User: The target is a GST N-terminal domain-containing protein from Dikarya.

Target sequence: MLRTSLGSCRSLFTKPAPPSSRPTAISVRASTNPSSTYPTSLLQARPLRILSKMANNLYIADTPAEVSQAKGLHLITQNTPNGQATQIMLEELADAYGTTWTTTLINIMTNEQKKEWFLRLNPNGRIPVLVDNGQSPPFPIIETSAQLLYLLKFADKEDKFGFKDELERNVVLQWMFFWHGGGAPYQGQVNHFSRAAPEKIPYAINRYKNETLRVYGVLEIRLSGQFTGEPRDYLAGPGKGKYTVADIKTWPWVKGWERSGFTADEMKPFPHLLKWIDRIAARPAVQRGIGDKYVQK

Starting binder sequence: GYDIDFEDFGSSPEGQKKAEEKLLELLDRYIEENADEITPEQAEKKREQVRQFVDNLYNGDPDDLAQLPFGDPKERVEEFLRWVR

A model of the two together, with the target as the first chain:
Amino acid sequence: MLRTSLGSCRSLFTKPAPPSSRPTAISVRASTNPSSTYPTSLLQARPLRILSKMANNLYIADTPAEVSQAKGLHLITQNTPNGQATQIMLEELADAYGTTWTTTLINIMTNEQKKEWFLRLNPNGRIPVLVDNGQSPPFPIIETSAQLLYLLKFADKEDKFGFKDELERNVVLQWMFFWHGGGAPYQGQVNHFSRAAPEKIPYAINRYKNETLRVYGVLEIRLSGQFTGEPRDYLAGPGKGKYTVADIKTWPWVKGWERSGFTADEMKPFPHLLKWIDRIAARPAVQRGIGDKYVQK
Amino acid sequence: GYDIDFEDFGSSPEGQKKAEEKLLELLDRYIEENADEITPEQAEKKREQVRQFVDNLYNGDPDDLAQLPFGDPKERVEEFLRWVR
């Protein structure tokens, strides 16, 4: 249910300054990209066709040679749950179809992903980025869910990880977007406030843990078959389901429940989810997709 | 290990500046101890990497950094210092 507090909006308008200036830390505007303050007049002076001709230099001198000289599919990643989703998909496609790609691992501790060469590929400044250098010009794909969908079209000719049927495809999208918008960001905040934040804030930790447990419960309802009549092995597909990009998107996050600080007692309500974790972990492509190939050395 | 506890500096801009100064002191000591192996250009690159790391530690993107196995601030500092040296 959407609730608006228009009746009490005076507080909302009078207190934006101190807390709102902090959330723009990802904006990296002042410290990492001095050109981020371009005047508005530069943008409004040019038609779209002319801008397309002028802004064709996806790769620049500062772009690492490993990236700018790559052929075909190139993955720029780090071994986080987001990176792992696309890493796993590519390993699955390698097993199924012999798909090939190349990889650059980047160090996100020094904001490499916030540098101009990376922002030209992804203005959000986050890994993973998938580039299809087989396109002319090269085509960067941002957002893990979009990368997975691109790779389905690119390589999954036999529908091993998706569906051609529109309703079954939509169910894949439903569970993919469920995790994309409501799972990953919330578990990510559990990780941040529990492990990474320089200050421990118990209220924030509990809030994000409780929401993440609720979301795990939604996955449990789906996998248990509580409202569909039979237990499932996978999130999408008829009957017991089929392993799809919906599972590939979700698994790298959920398998990390213990590292996020959840206990076995907290996970006890989710027996079908726990079995789903083990089922997917047993896949050779999954083991490679989270493994040593993607660890920075 | 290193004897830096960034929890003592807090989350303020002043704390960030103190953290940066402390890491640069450690790095400059390392650079001096290895002056025959580190060019002035390499030294300045390492200093810039320290400044970027501290800015990231204080103002960085929580969704990416927290997902690394060394997401705890002390662990991140230790791994960064191993890497930058």

Advisor: However plausible, the structures and binding effects described here are computed, not measured.

User: What does Gln49Ser/Gln52Ser/Ala66Thr do in the binder's second and third helices?

Advisor: The starting binder has no reliable placement on the target, so the original contacts are unknown. This mutant scores about level with it and is just as hard to place. The starting binder remains the parent sequence.

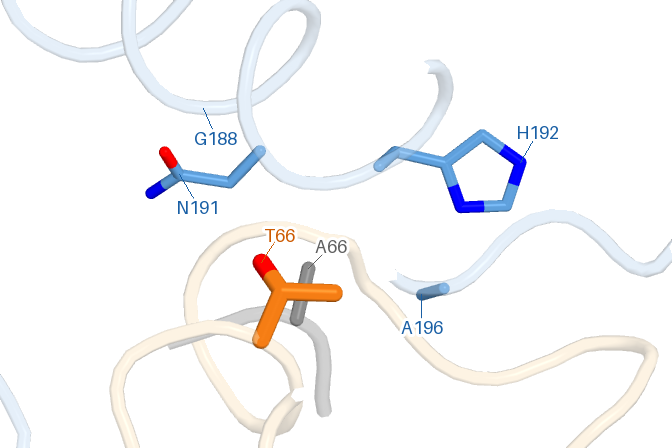
Ala66Thr near target Asn191 and His192, with the old side chain gray, the new one orange and target residues blue. The close-ups each come from a single predicted structure, whose polar contacts are dashed; the description keeps to bonds found in a majority of the models.

User: And Glu79Met, in helix 4?

Advisor: Glu79 has no known partner. Predicted binding is essentially unchanged and the placement stays uncertain, so the change is dropped.

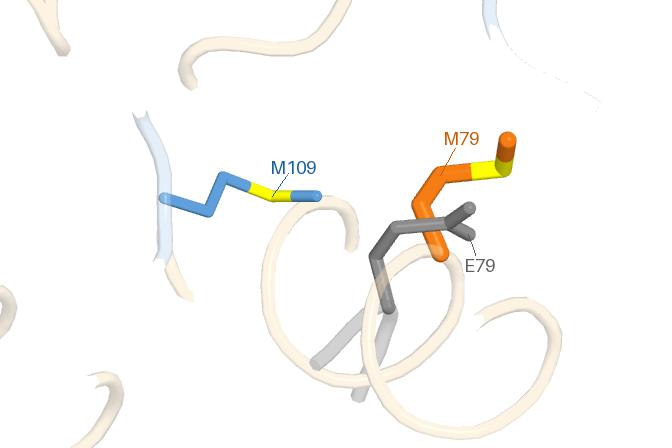
Glu79Met with target Met109.

User: What about Glu75Asp, in the same helix?

Advisor: Glu75's contacts are also unknown. The mutant scores alongside the parent sequence. Shortening the acidic side chain settles no binding position and is not kept.

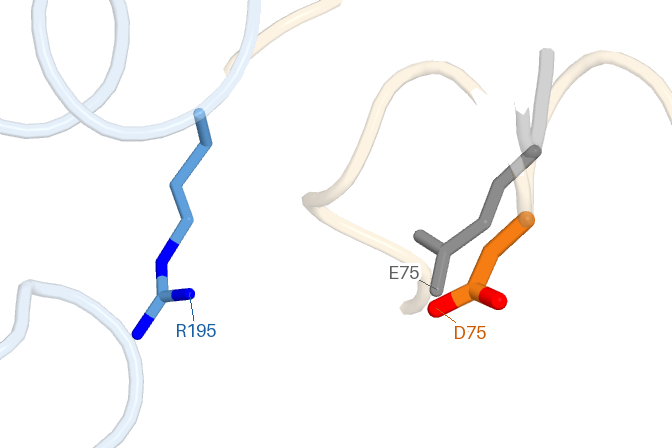
Glu75Asp with target Arg195.

User: How does Gln67Asn fare in helix 3?

Advisor: Gln67 has no assignable contacts, and the mutant is predicted to bind about as tightly. Asn67 does hydrogen-bond to target Asn191 and rest against target Trp253, but without a gain, glutamine stays.

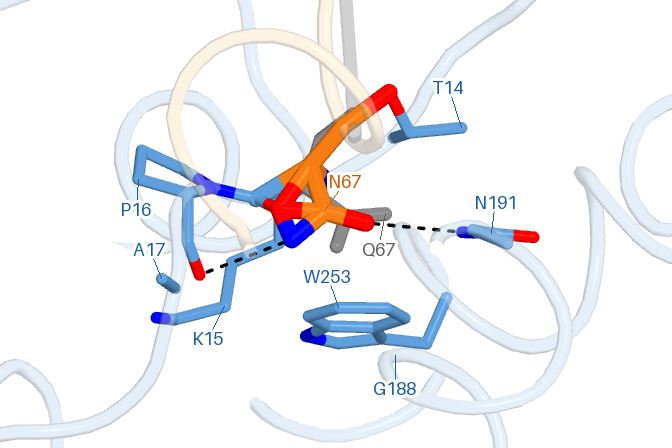
Gln67Asn with target Gly188, Asn191 and Trp253.

User: What about Gln49Met/Leu65Ile/Phe70Pro, in helix 2, helix 3 and the following loop?

Advisor: None of the three has established contacts. The mutant scores about the same, still without a dependable placement, and is set aside.

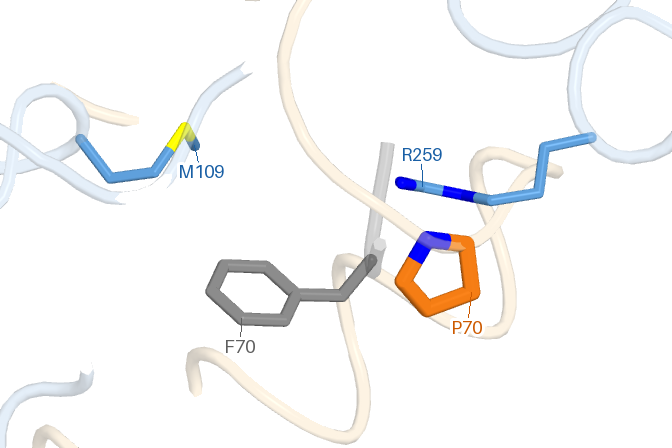
Phe70Pro with target Met109 and Arg259.

User: And Asn56His/Asp61Trp, in helix 2 and the loop after it?

Advisor: Their original partners are unknown too. This mutant scores below the parent sequence and is dropped. With neither reliably placed, contacts cannot explain why.

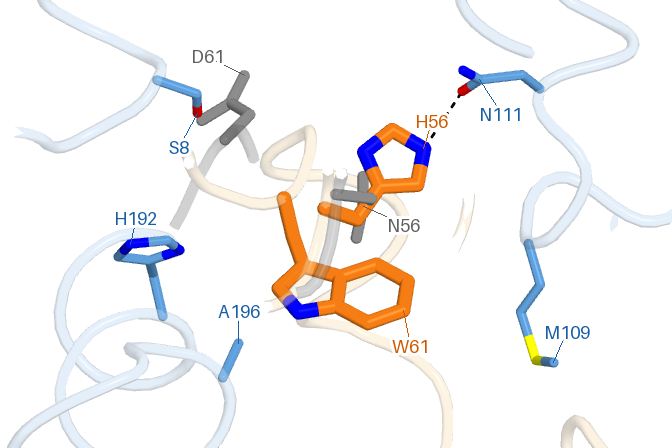
Asn56His/Asp61Trp with target Met109, Asn111 and His192, the old binder overlaid on the new pose.

User: What does Asp64Asn do in helix 3?

Advisor: Asp64 has no defined partner. Removing its charge leaves predicted binding much the same and the placement unresolved, so the parent sequence stands.

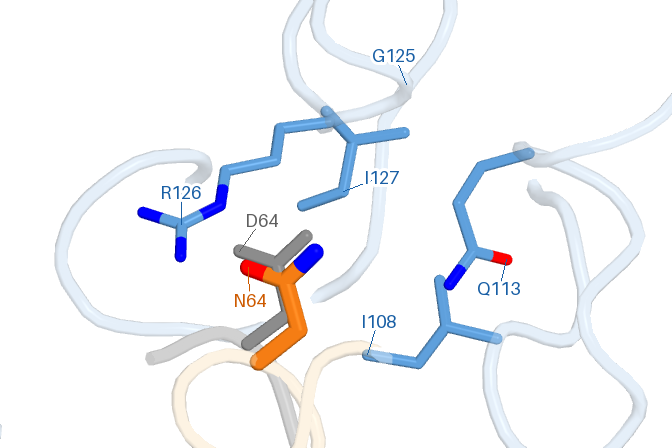
Asp64Asn with target Ile108, Gln113 and Arg126.

User: And Pro69Phe, in the loop after helix 3?

Advisor: Pro69's contacts are unknown. The mutant is predicted to bind more tightly and becomes the parent sequence. It has a defined placement, with Phe69 against target Arg195 and Ala196. The ring probably adds packing surface, though removing proline's backbone restriction may also help.

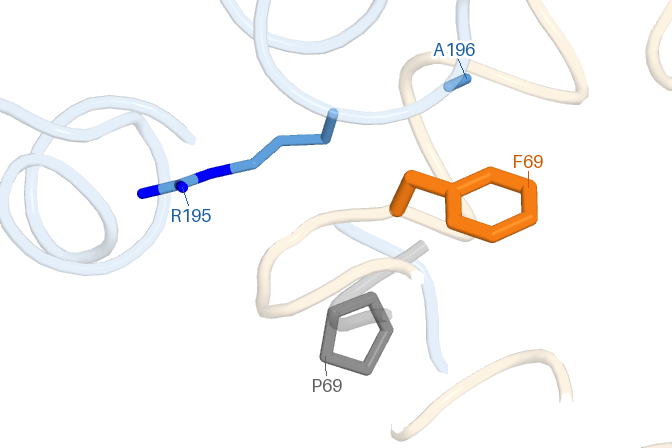
Pro69Phe with target Arg195 and Ala196, the old binder overlaid on the new pose.

User: What about Tyr58Trp/Pro73Ala, in helices 2 and 4?

Advisor: Tyr58 lies against target Pro198, and Pro73 against target Arg195. The mutant scores below the parent sequence and is discarded. Trp58 keeps its partner, but Ala73 makes no lasting contact. The binder shifts, gaining a contact with target Met109 while losing others with target Pro81, Ile108 and Asn111. Either change could be responsible.

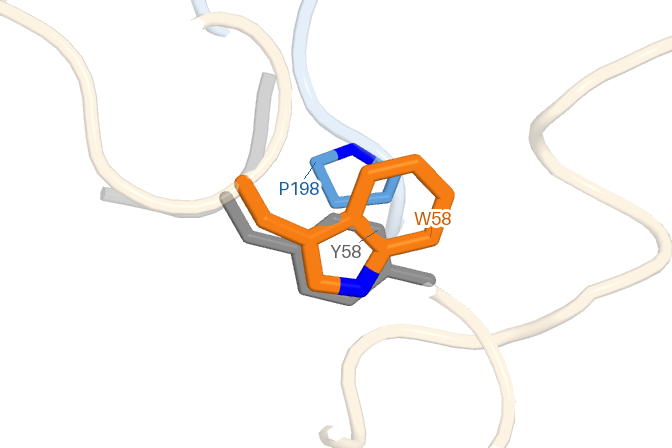
Tyr58Trp with target Pro198.

User: And Phe53Tyr/Asp61Ala/Phe80Leu, in helix 2, the next loop and helix 4?

Advisor: Phe53 touches target Met109, Asp61 forms salt bridges with target Lys114 and Arg126, and Phe80 has no consistent partner. This mutant is predicted to bind far more weakly, loses its defined placement and is dropped. Removing the salt bridges is a plausible cause, although the other changes may contribute.

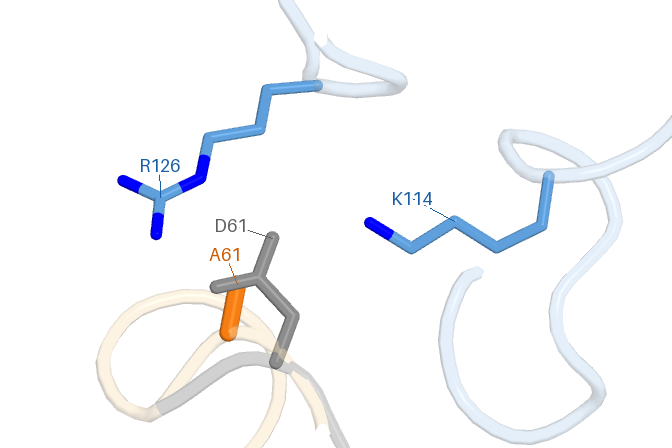
Asp61Ala with target Lys114 and Arg126.

User: How does Glu7Gln/Asn56Ile/Phe80Met fare?

Advisor: Glu7, in the opening loop, forms a salt bridge with target Lys200. Asn56 hydrogen-bonds to the target's Asn111 and Met109 backbone, while Phe80 lacks a regular contact. The mutant scores above the parent sequence, and all three changes carry forward.

Gln7 hydrogen-bonds to the target backbone at Phe193 and Ala197 and lies along target Pro198 to Lys200. Ile56 covers target Met109 to Asn111, and Met80 finds no stable partner. The binder shifts, adding a backbone hydrogen bond between its Gly10 and target Pro198. A closer fit along both stretches may explain the gain, but no change can be credited alone.

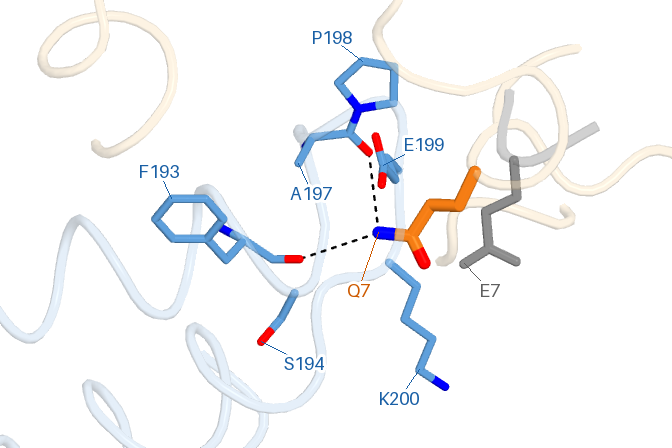
Glu7Gln with target Phe193, Ala197, Pro198 and Lys200.

User: What does Asp64Glu do?

Advisor: Asp64 now touches target Ile108, hydrogen-bonds to target Gln113 and pairs with target Lys114's positive charge. The mutant is predicted to bind more weakly and is not kept. Glu64 retains the first two contacts and reaches target Arg126 and Ile127, but loses the salt bridge. Its extra length may drive the accompanying shift, which costs binder Ile56 its contact with target Met109.

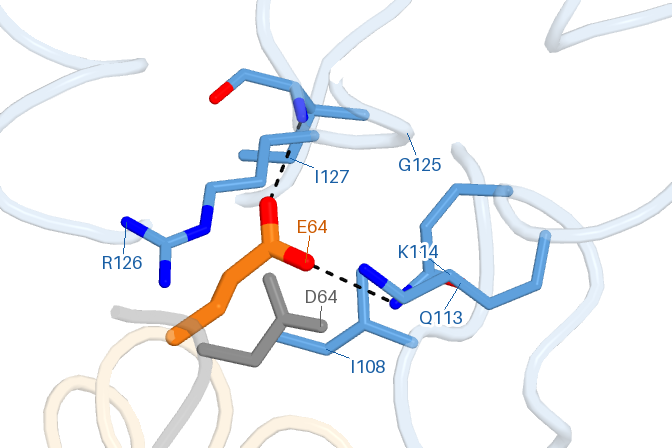
Asp64Glu with target Ile108, Gln113, Lys114 and Arg126.

User: And Gln67Phe?

Advisor: Gln67 now hydrogen-bonds to target Thr80 and Asn82 and sits against target Trp253. The mutant scores far below the parent sequence and can no longer be placed reliably, so glutamine stays. Phenylalanine cannot supply those hydrogen bonds and is probably too bulky here, whereas asparagine, tolerated in the starting binder, keeps an amide.

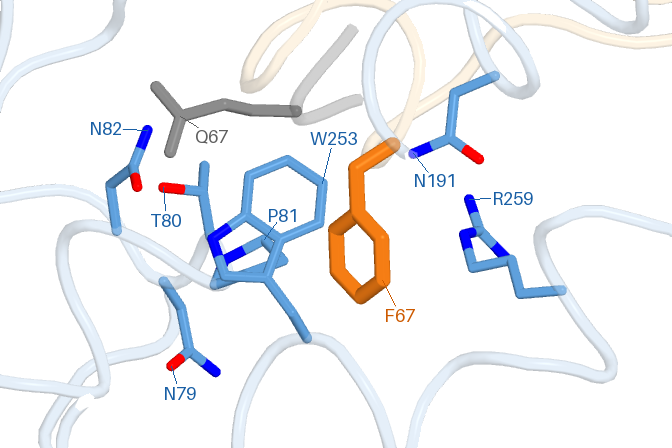
Gln67Phe with target Thr80, Asn82 and Trp253.

User: What about Phe53Met/Leu68Tyr, in helix 2 and the loop after helix 3?

Advisor: Both original residues touch target Met109, and Leu68 also meets target Ile108. Predicted to bind more tightly, this mutant becomes the parent sequence. Met53 only grazes target Met109, while Tyr68 keeps both partners and adds target Gln78. The ring's longer reach may help, but the two changes are not tested separately.

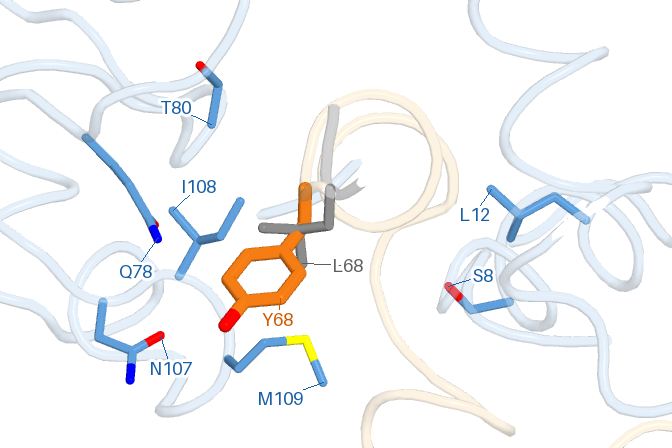
Leu68Tyr with target Gln78, Ile108 and Met109.

User: And the loop changes Gly10Gln/Phe69His?

Advisor: Gly10 makes its backbone hydrogen bond with target Pro198, and Phe69 now rests on target Arg259. The mutant scores far below the parent sequence and is discarded. His69 keeps its partner, but Gln10 loses the bond, and binder Gln7 loses packing against target Pro198 and Glu199. Glycine may allow a loop shape that glutamine disfavors, though histidine could also suit arginine less well.

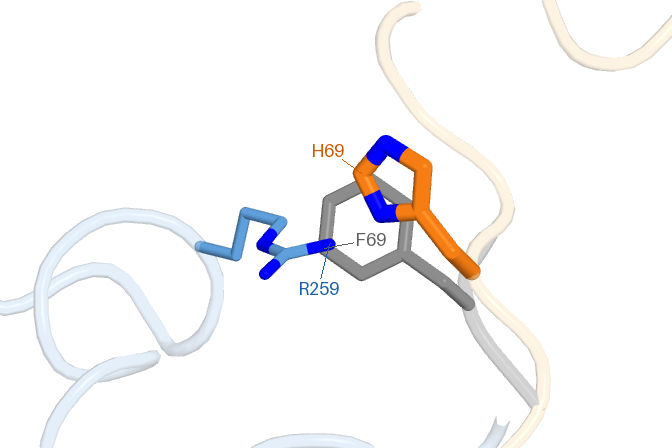
Phe69His with target Arg259.

User: What does Asp64Val do?

Advisor: Asp64 still contacts target Ile108, Gln113 and Lys114. The mutant scores above the parent sequence and replaces it. Val64 gives up the hydrogen bond and salt bridge and nestles against target Ile108 and Met109. Binder Met53 and Leu65 also gain packing against target Met109 and Ala196, respectively. With asparagine neutral earlier and glutamate unfavorable, compact nonpolar packing seems to matter more than simply removing charge.

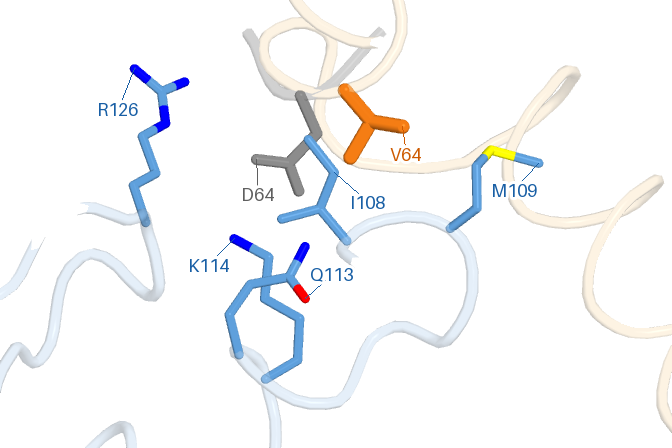
Asp64Val with target Ile108, Met109, Gln113 and Lys114.

User: What about Phe9Gln/Leu57His/Phe70Ala, in two loops and helix 2?

Advisor: Phe9 brushes target Pro198, and Leu57 lightly touches target Met109, Ala196 and Pro198. Phe70 sits against target Met109 and Ala196. The mutant is predicted to bind far more weakly, has no dependable placement and is dropped. Losing three large hydrophobic side chains could undermine the interface or the binder's own fold.

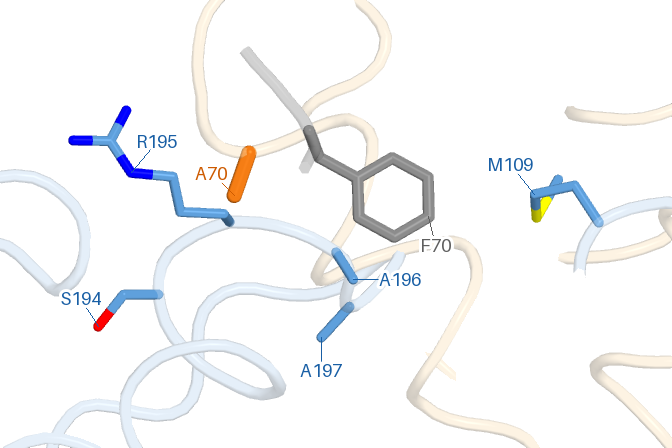
Phe70Ala with target Met109 and Ala196, the mutant overlaid on the parent sequence's pose.

User: Which design comes out best overall?

Advisor: The binder carrying Glu7Gln/Phe53Met/Asn56Ile/Asp64Val/Leu68Tyr/Pro69Phe/Phe80Met scores far above the start and has a confidently predicted interface.

Its sequence is: GYDIDFQDFGSSPEGQKKAEEKLLELLDRYIEENADEITPEQAEKKREQVRQMVDILYNGDPDVLAQYFFGDPKERVEEMLRWVR

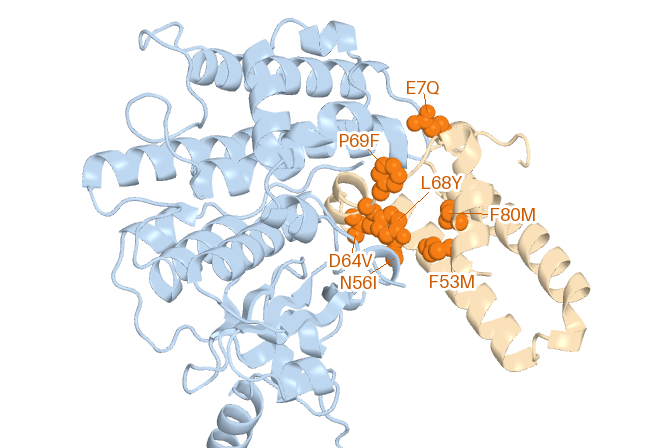
The final complex, with the target pale blue, the binder pale orange and side chains that differ from the start as orange spheres.

User: What does this target want from a binder?

Advisor: The predictions favor nonpolar or aromatic cover over target Ile108 and Met109, supplied by binder Met53, Ile56, Val64, Tyr68 and Phe70. Single changes support a compact hydrophobic residue at binder position 64 and phenylalanine over proline at 69, which ends up against target Arg259.

Around that patch, they favor well-matched polar groups: an amide at binder position 67 for target Thr80 and Asn82, and probably an acid at 61 for target Lys114 and Arg126. Combined changes also point to binder Gln7 and Gly10 for bonding to the target backbone around Pro198, and binder Pro73 against target Arg195.

They argue against phenylalanine at binder position 67 and glutamate at 64. Less certainly, since these changes come in groups, they disfavor removing the binder's charge at 61, replacing its glycine at 10, or stripping its hydrophobic side chains at 9, 57 and 70.